Mutating an antibody against an SRPBCC domain-containing protein

The surface this antibody covers lies on an SRPBCC domain-containing protein from an Acidimicrobiia bacterium. It combines aromatic and aliphatic side chains from the target's strands, neighbouring loops, and a helix that begins in a run of acidic residues.

Target sequence: MKVVDSPRGVARLVGDVSASPLEVYRYFTDPELLTTWWPEQASVDERADGLYEFAWPGQDVRLVGQFIVTDPGRRLVFTWSFTHEPLPPSTVDIGFEEAGGGTRLTIEHTHGDDPDERQGYVDGWKHFVERLRGVLSDD

Starting antibody Fv: VH: EVQLQQSGPDLVKPGASVKISCKTSGYLFMFYYMHWVKQSHGKSLEWIGGINPEDGETSYNQKFKDKATMTVDKSSSTGYMELRSLTSEDSAVYYCTRGRYMFTRASAFLYWGQGTLVTVSS VL: DIQMTQTTSSLSASLGDRVTITCSASQGIDNRLNWYQQKPDGTVKLLIYYTSNLLSGVPSRFSGSGSGTDYSLTISNLEPEDIATYYCQQYDNLPLTFGGGTKLEIK

The two are predicted to dock like this:
Amino acid sequence: MKVVDSPRGVARLVGDVSASPLEVYRYFTDPELLTTWWPEQASVDERADGLYEFAWPGQDVRLVGQFIVTDPGRRLVFTWSFTHEPLPPSTVDIGFEEAGGGTRLTIEHTHGDDPDERQGYVDGWKHFVERLRGVLSDD
Amino acid sequence: EVQLQQSGPDLVKPGASVKISCKTSGYLFMFYYMHWVKQSHGKSLEWIGGINPEDGETSYNQKFKDKATMTVDKSSSTGYMELRSLTSEDSAVYYCTRGRYMFTRASAFLYWGQGTLVTVSS
Amino acid sequence: DIQMTQTTSSLSASLGDRVTITCSASQGIDNRLNWYQQKPDGTVKLLIYYTSNLLSGVPSRFSGSGSGTDYSLTISNLEPEDIATYYCQQYDNLPLTFGGGTKLEIK
Repeated sequence: MKVVDSPRGVARLVGDVSASPLEVYRYFTDPELLTTWWPEQASVDERADGLYEFAWPGQDVRLVGQFIVTDPGRRLVFTWSFTHEPLPPSTVDIGFEEAGGGTRLTIEHTHGDDPDERQGYVDGWKHFVERLRGVLSDD
Repeated sequence: EVQLQQSGPDLVKPGASVKISCKTSGYLFMFYYMHWVKQSHGKSLEWIGGINPEDGETSYNQKFKDKATMTVDKSSSTGYMELRSLTSEDSAVYYCTRGRYMFTRASAFLYWGQGTLVTVSS
Repeated sequence: DIQMTQTTSSLSASLGDRVTITCSASQGIDNRLNWYQQKPDGTVKLLIYYTSNLLSGVPSRFSGSGSGTDYSLTISNLEPEDIATYYCQQYDNLPLTFGGGTKLEIK
């Protein structure tokens, strides 16, 4: 993932992954696929206004949110809140575009005004997308 | 709920070493830097250093580089700080803290342990 | 190293007063400044991050402002629970550094 220029309060990343847009989309929405690379447990109601929860029970951690846009293979927009953190919810906007037999993944994470919050999301998404690439290439 | 539980107070002799533990729960241990802060009696707070629990990478305040060693144990979600060659100037309360944001070396210290009193006396 | 200076080490004020605590940096820190409250029992809490952002659960009577080298913490309506020592801290460069603290006492 490369960091691209973005407005203040937005972390923006772009990168390519080696699966079709619909397949990559399912790795963000299907609990059985999510748990191969991201949370230990996942519950997903994939529809507008549907709720999701990712959990790490061993550390007593939950990430929760609500879907705003669910457009299979094209776009996923959802809210983001770790239940242990005193932060207002943020918003994640993920785009999926066909590119060279794979997918160009675009991630925009909207946050507060602290530039070091932005850097945290940049490093976090680099970390998680690298794990996703590993899972997709092991097939 | 986030908790940072530190080991109890230590009374030690000059020249000895002490190792303070900081057991954590309620957050993703590998994703946040752990920091250590010194406060001598009646004095301000001093940053000792920070450690990335994922890979053990450390950043030390140069003042403490030859005094303190920070380590982590991922399997128990516990950080450690060892102080060596103790003198009376090392008598202080020591805090572990967690940074506010994931993956960042520098930030606000959002969660604090209860502190560990170290007393160095002959 | 960036030195942080709180020139007032001790401050007395009456309940209901508006209190301002100042903090200055030896160079510009681009608003990368935090405020902490330390209670007499030693408990330390983050109040304000990135100059002016109030942490969730902190009373709205607390506010932060400033830019460049000059920053302040304001308590608009002093309450008994605000008896504490207040520290500023910069995170623009390593090493992370704190001000000397301002002990707030209520008359």

All structures and binding effects here are computed estimates, not measurements. Numbering is sequential along each chain, and antibody residues are marked heavy or light. Each variant is built on and compared with the template, the best design so far.

Computationally, the antibody carrying heavy Leu110Val + light Thr51Ala binds far less favorably than the template. Heavy Leu110, in CDR-H3, rests on target Pro86, while light Thr51 has no lasting contact. A shorter valine might fall short of the proline, but the variant yields no reliable complex in which to check.

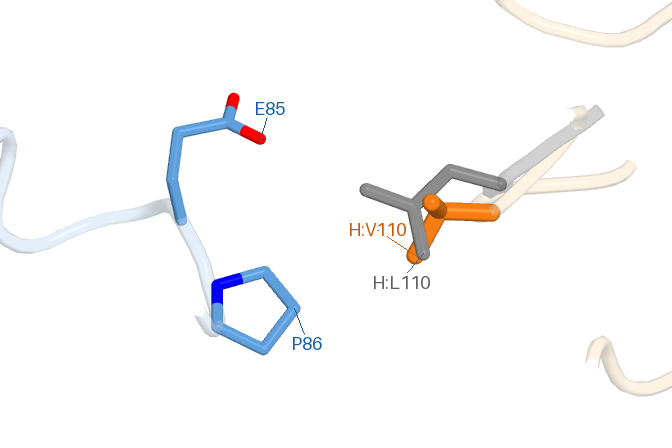
Heavy Leu110Val is overlaid on the template's pose near target Glu85 and Pro86, with the old side chain gray, the new one orange and the target blue. Throughout, dashed lines are the polar contacts of just the one model drawn; the description keeps to bonds found in a majority of the models.

As a result of heavy Phe31Trp + heavy Tyr101Arg + light Tyr50Glu, much predicted affinity is lost. In the template, heavy Phe31 lies against target His127 and Phe128, heavy Tyr101 hydrogen-bonds to target Asp114, and light Tyr50 covers target Asp113 to Pro115. A glutamate may be repelled by those aspartates, although with no dependable pose the cause stays open.

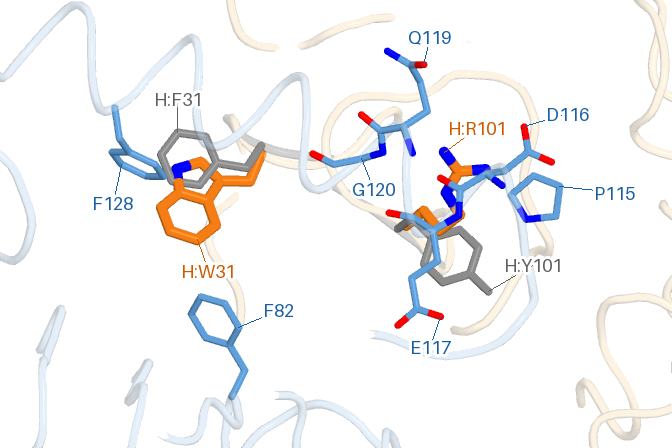
Heavy Tyr101Arg + heavy Phe31Trp are overlaid on the template's pose near target Asp116, Glu117 and Phe128.

For heavy Phe29Tyr + heavy Phe31Val + heavy Leu110Arg, modelled binding is on par with the template's. Heavy Tyr29 keeps its bond to target Gln59, which uses the antibody's backbone. Heavy Val31 and Arg110 give up the packing on target His127, Phe128 and Pro86. However, the antibody shifts, bringing heavy Met30 against target Trp56 and heavy Glu54 into a salt bridge with target Arg131, which may compensate. The template stays.

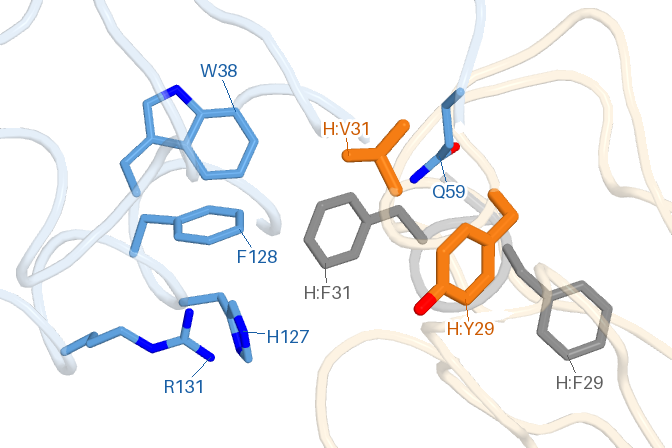
Heavy Phe31Val + heavy Phe29Tyr are shown with target Gln59, His127 and Phe128.

With light Arg32Phe + light Ser56Gly, the antibody is expected to bind much less avidly. Phenylalanine cannot reproduce the salt bridge from light Arg32 to target Asp116, and glycine removes the light Ser56 side chain beside target Pro86. Losing the charge pair is a plausible cause, but no trustworthy pose emerges.

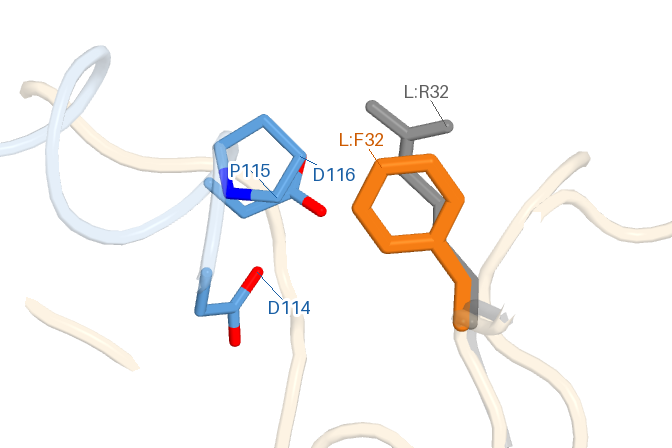
Light Arg32Phe is overlaid on the template's pose near target Asp114, Pro115 and Asp116.

With heavy Gly26Ser + heavy Leu110Phe + light Ser56Ala, the modelled antibody holds the target about as firmly as before. Heavy Ser26 keeps the backbone bond to target Gln59 and adds a hydrogen bond to target Asp60. Heavy Phe110 extends from target Pro86 to Leu87, and light Ala56 still meets that proline. Extra contacts need not bring a gain, and the template is unchanged.

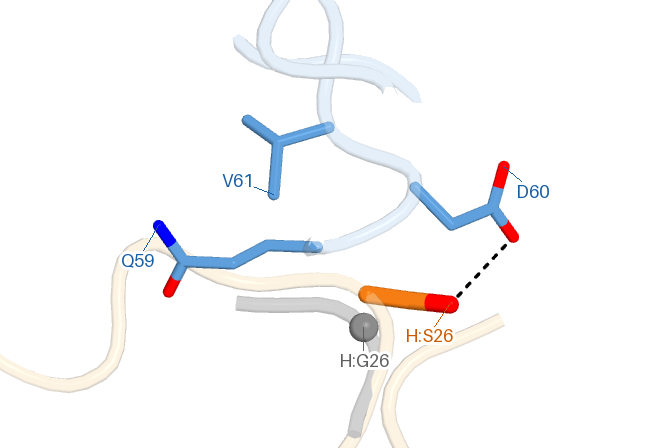
Heavy Gly26Ser is shown with target Gln59, Asp60 and Val61.

The heavy Gly99Pro + heavy Thr104Val variant is predicted to bind more strongly than the template. Both positions lie in CDR-H3. Heavy Thr104 only grazes the target helix, whereas valine, with a methyl in place of the hydroxyl, packs against target Gln119. Position 99 makes no steady contact either way, but proline may stiffen the loop. Elsewhere, heavy Tyr32 gains hydrogen bonds to target His84 and Glu85, while heavy Arg100 slips off target Leu87. The credit cannot be divided, and both mutations enter the template.

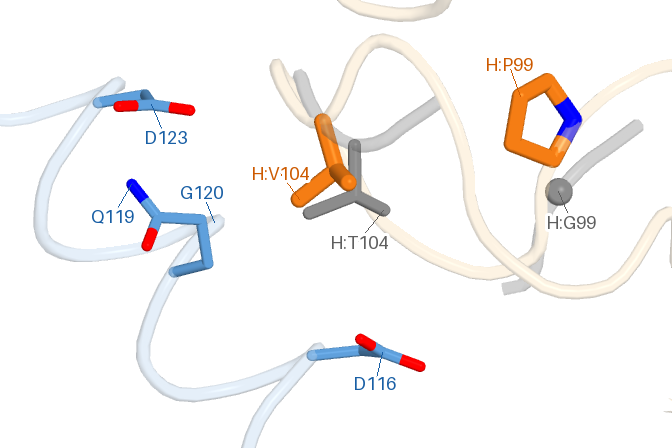
Heavy Thr104Val + heavy Gly99Pro are shown with target Asp116, Gln119 and Gly120.

Computationally, the antibody carrying heavy Arg100Leu compares favorably with the template. The arginine merely brushes target Glu85, Leu87 and Asp114, forming no salt bridge, whereas leucine settles against target Leu87. A nonpolar side chain probably suits that neighbour better than an unpaired charge does. Heavy Val104 also reaches target Asp116, although the heavy Tyr32 bonds disappear. This variant becomes the template.

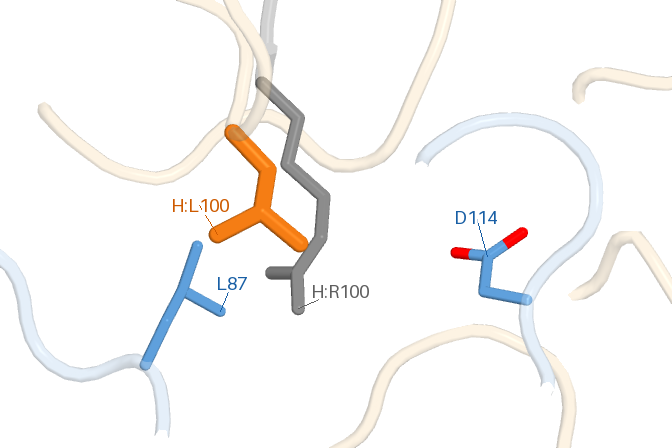
Heavy Arg100Leu is shown with target Leu87 and Asp114.

As a result of heavy Arg98Ala + heavy Tyr101Lys, predicted affinity falls sharply. Alanine abolishes the salt bridge from heavy Arg98 to target Glu85. Heavy Lys101 forms a new one with target Glu117, but lacks the tyrosine's hydrogen bond to target Asp114 and its packing on Asp114 and Asp116. Apparently the new charge pair cannot repay these combined losses.

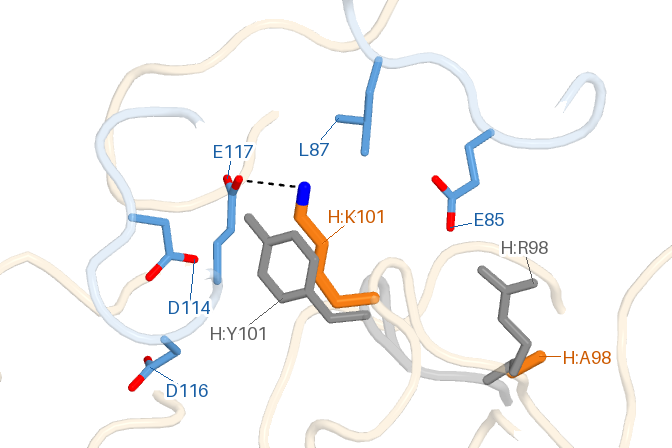
Heavy Tyr101Lys + heavy Arg98Ala are shown with target Glu85, Asp114 and Glu117.

For light Asp30Asn, computed binding matches the template's. Neither residue at this CDR-L1 position steadily touches the target, so removing the charge seems to matter little here. The mutation is set aside.

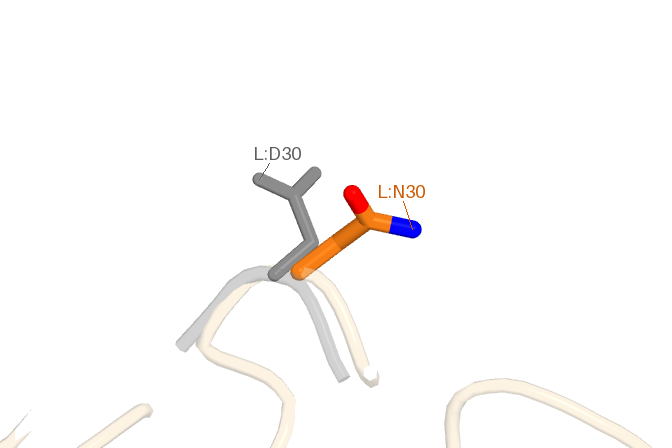
Light Asp30Asn is shown with no target residue close enough to draw.

With heavy Leu28Ile + heavy Val104Ile, the antibody is expected to bind less avidly. Heavy Ile28 retains the leucine's packing on target Trp56 and Val61 and adds Gln59, while heavy Ile104 reaches target Gln119 as well as Asp116. Heavy Phe31, however, loses target His127. The contacts do not clearly explain the decline.

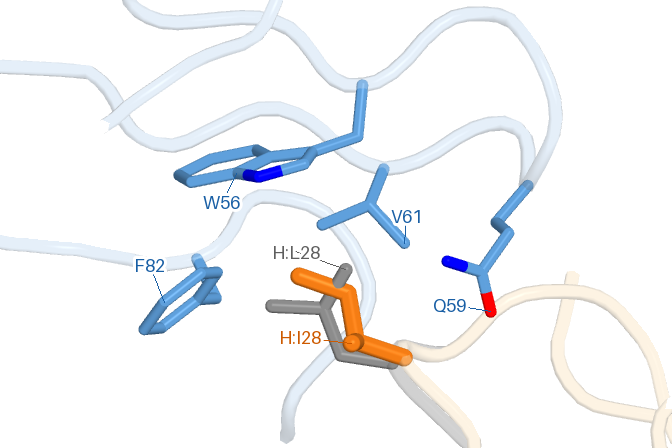
Heavy Leu28Ile is shown with target Trp56, Gln59, Val61 and Phe82.

With heavy Glu54Gly + heavy Ala108Gly + light Asp30Asn, the modelled antibody holds the target more firmly. Heavy Glu54, in CDR-H2, only skims target His127, and none of the new residues makes a steady contact. Heavy Val104 regains target Gln119, while heavy Leu100 eases away from target Leu87. Since light Asp30Asn alone changes little, the glycines may be responsible, perhaps by letting the loops settle or by shedding negative charge opposite an acidic target. All three mutations join the template.

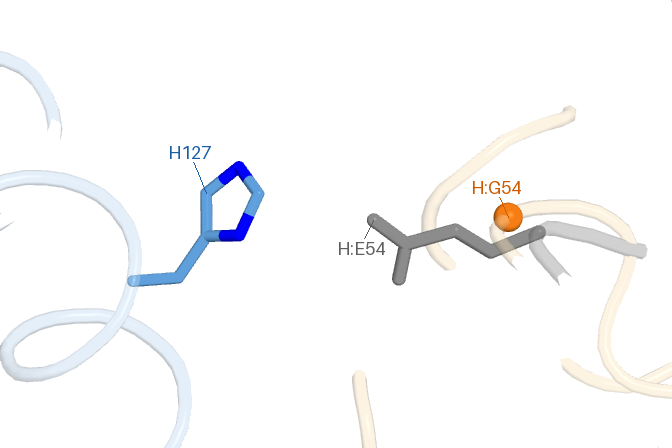
Heavy Glu54Gly is shown with target His127.

The heavy Tyr111Phe variant is predicted to bind about as strongly as the template. Removing the hydroxyl removes a hydrogen bond to the backbone of target His84, leaving the ring in only faint contact. That bond seems to contribute little, perhaps because water can replace it. The template keeps its tyrosine.

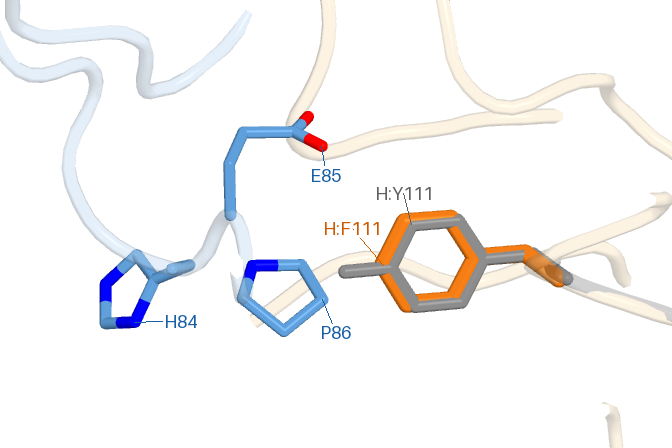
Heavy Tyr111Phe is shown with target His84, Glu85 and Pro86.

Computationally, the antibody carrying heavy Phe31Asn + heavy Arg105Pro + heavy Gly108Ala compares unfavorably with the template. The small, polar asparagine hardly reaches target Phe128, where the ring packed on both it and His127. Heavy positions 105 and 108 stay clear of the target. Lost aromatic packing may contribute, though heavy Val31 was tolerated in a shifted pose, and the CDR-H3 mutations could reshape their loop.

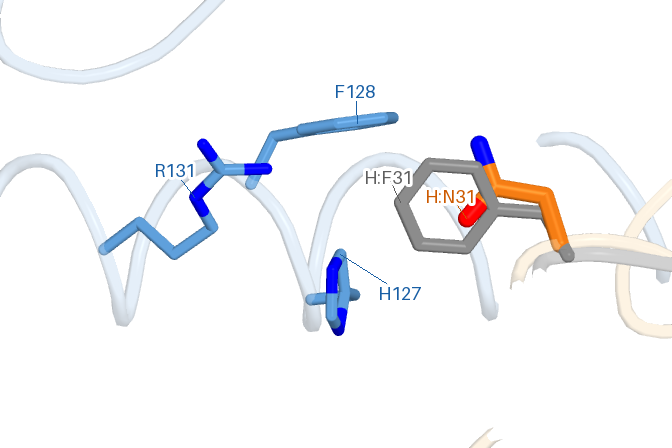
Heavy Phe31Asn is shown with target His127, Phe128 and Arg131.

As a result of heavy Val104Thr + heavy Gly108Ala + light Thr51Ala, predicted affinity drops. Heavy Thr104 keeps the valine's contact with target Gln119 but not Asp116, and neither alanine engages the target. Both heavy mutations undo parts of earlier gains, which is consistent with a preference for valine and glycine there without isolating either.

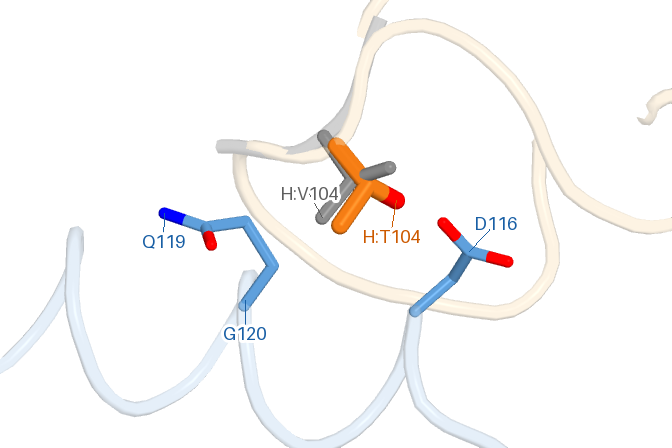
Heavy Val104Thr is shown with target Asp116, Gln119 and Gly120.

For heavy Val104Tyr + light Tyr49Ile + light Asn53Arg, modelled binding is far weaker than the template's. Heavy Tyr104 keeps the valine's packing partners and adds a hydrogen bond to target Asp116. Framework position light 49 has only marginal contact before and after. Light Arg53 trades the asparagine's hydrogen bond to target Asp113 for packing on Asp114, without a salt bridge, and light Tyr50 also loses target Asp113. A loosened light-chain grip may be responsible, as may the tyrosine's bulk.

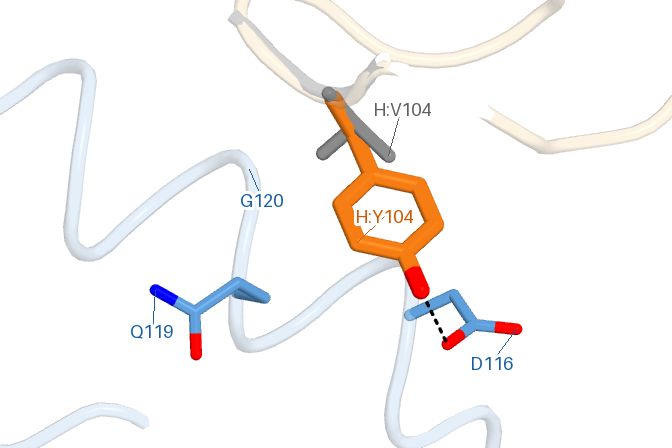
Heavy Val104Tyr is shown with target Asp116, Gln119 and Gly120.

With heavy Tyr27Gln + heavy Leu28Ala + heavy Leu100Ala, the antibody is expected to bind far less avidly. Heavy positions 27 and 100 touch the target only lightly before and after. The clearest change is at heavy 28, where alanine is too short to pack on target Trp56 and Val61. Vacating this hydrophobic patch is the likeliest cause, though it is not tested alone.

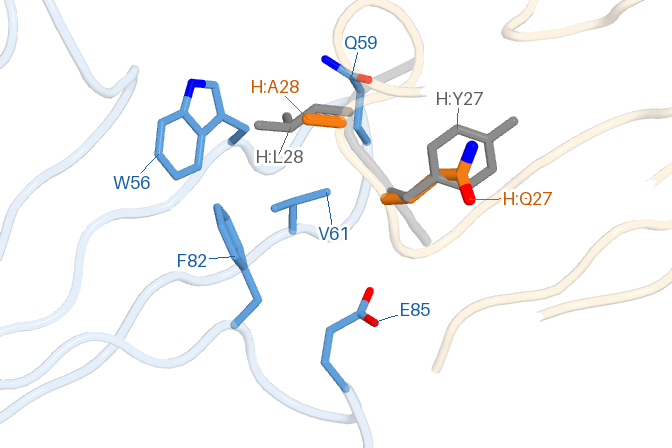
Heavy Leu28Ala + heavy Tyr27Gln are shown with target Trp56, Gln59 and Val61.

The best design carries heavy Glu54Gly + Gly99Pro + Arg100Leu + Thr104Val + Ala108Gly, together with light Asp30Asn. It forms a confident modelled interface and is predicted to bind far more strongly than the starting antibody.

Final antibody Fv: VH: EVQLQQSGPDLVKPGASVKISCKTSGYLFMFYYMHWVKQSHGKSLEWIGGINPGDGETSYNQKFKDKATMTVDKSSSTGYMELRSLTSEDSAVYYCTRPLYMFVRASGFLYWGQGTLVTVSS VL: DIQMTQTTSSLSASLGDRVTITCSASQGINNRLNWYQQKPDGTVKLLIYYTSNLLSGVPSRFSGSGSGTDYSLTISNLEPEDIATYYCQQYDNLPLTFGGGTKLEIK

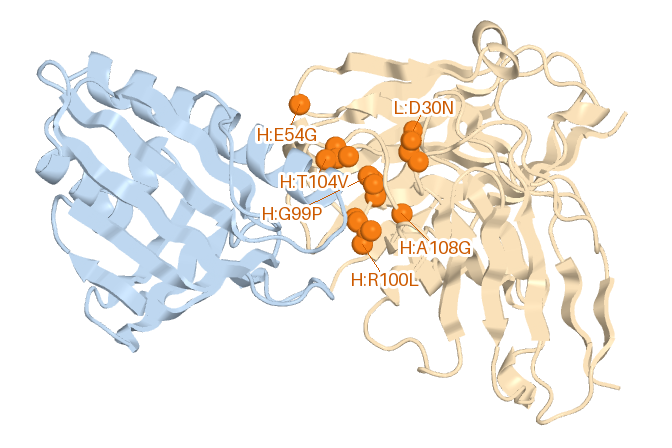
The final complex shows the target in pale blue and the antibody in pale orange, with side chains that differ from the start as orange spheres.

Against this target, the predictions favor nonpolar cover for the hydrophobic patches: heavy Leu28 on target Trp56 and Val61, and the rings of heavy Phe31 and Phe103 on target His127 and Phe128. For the acidic residues they favor well-placed partners: heavy Arg98 for target Glu85, light Arg32 for Asp116, heavy Tyr101 for Asp114, and light Tyr50 and Asn53 around Asp113. Within CDR-H3 they favor leucine over arginine at heavy 100 and, less certainly because these were never changed alone, proline at 99, a compact valine at 104 and glycine at 108, along with glycine at heavy 54 in CDR-H2. The heavy Tyr111 hydroxyl appears dispensable. The predictions argue against shortening heavy Leu28, giving up the existing salt bridges, or replacing hydrogen-bonding side chains with charged ones simply because the surface opposite is acidic.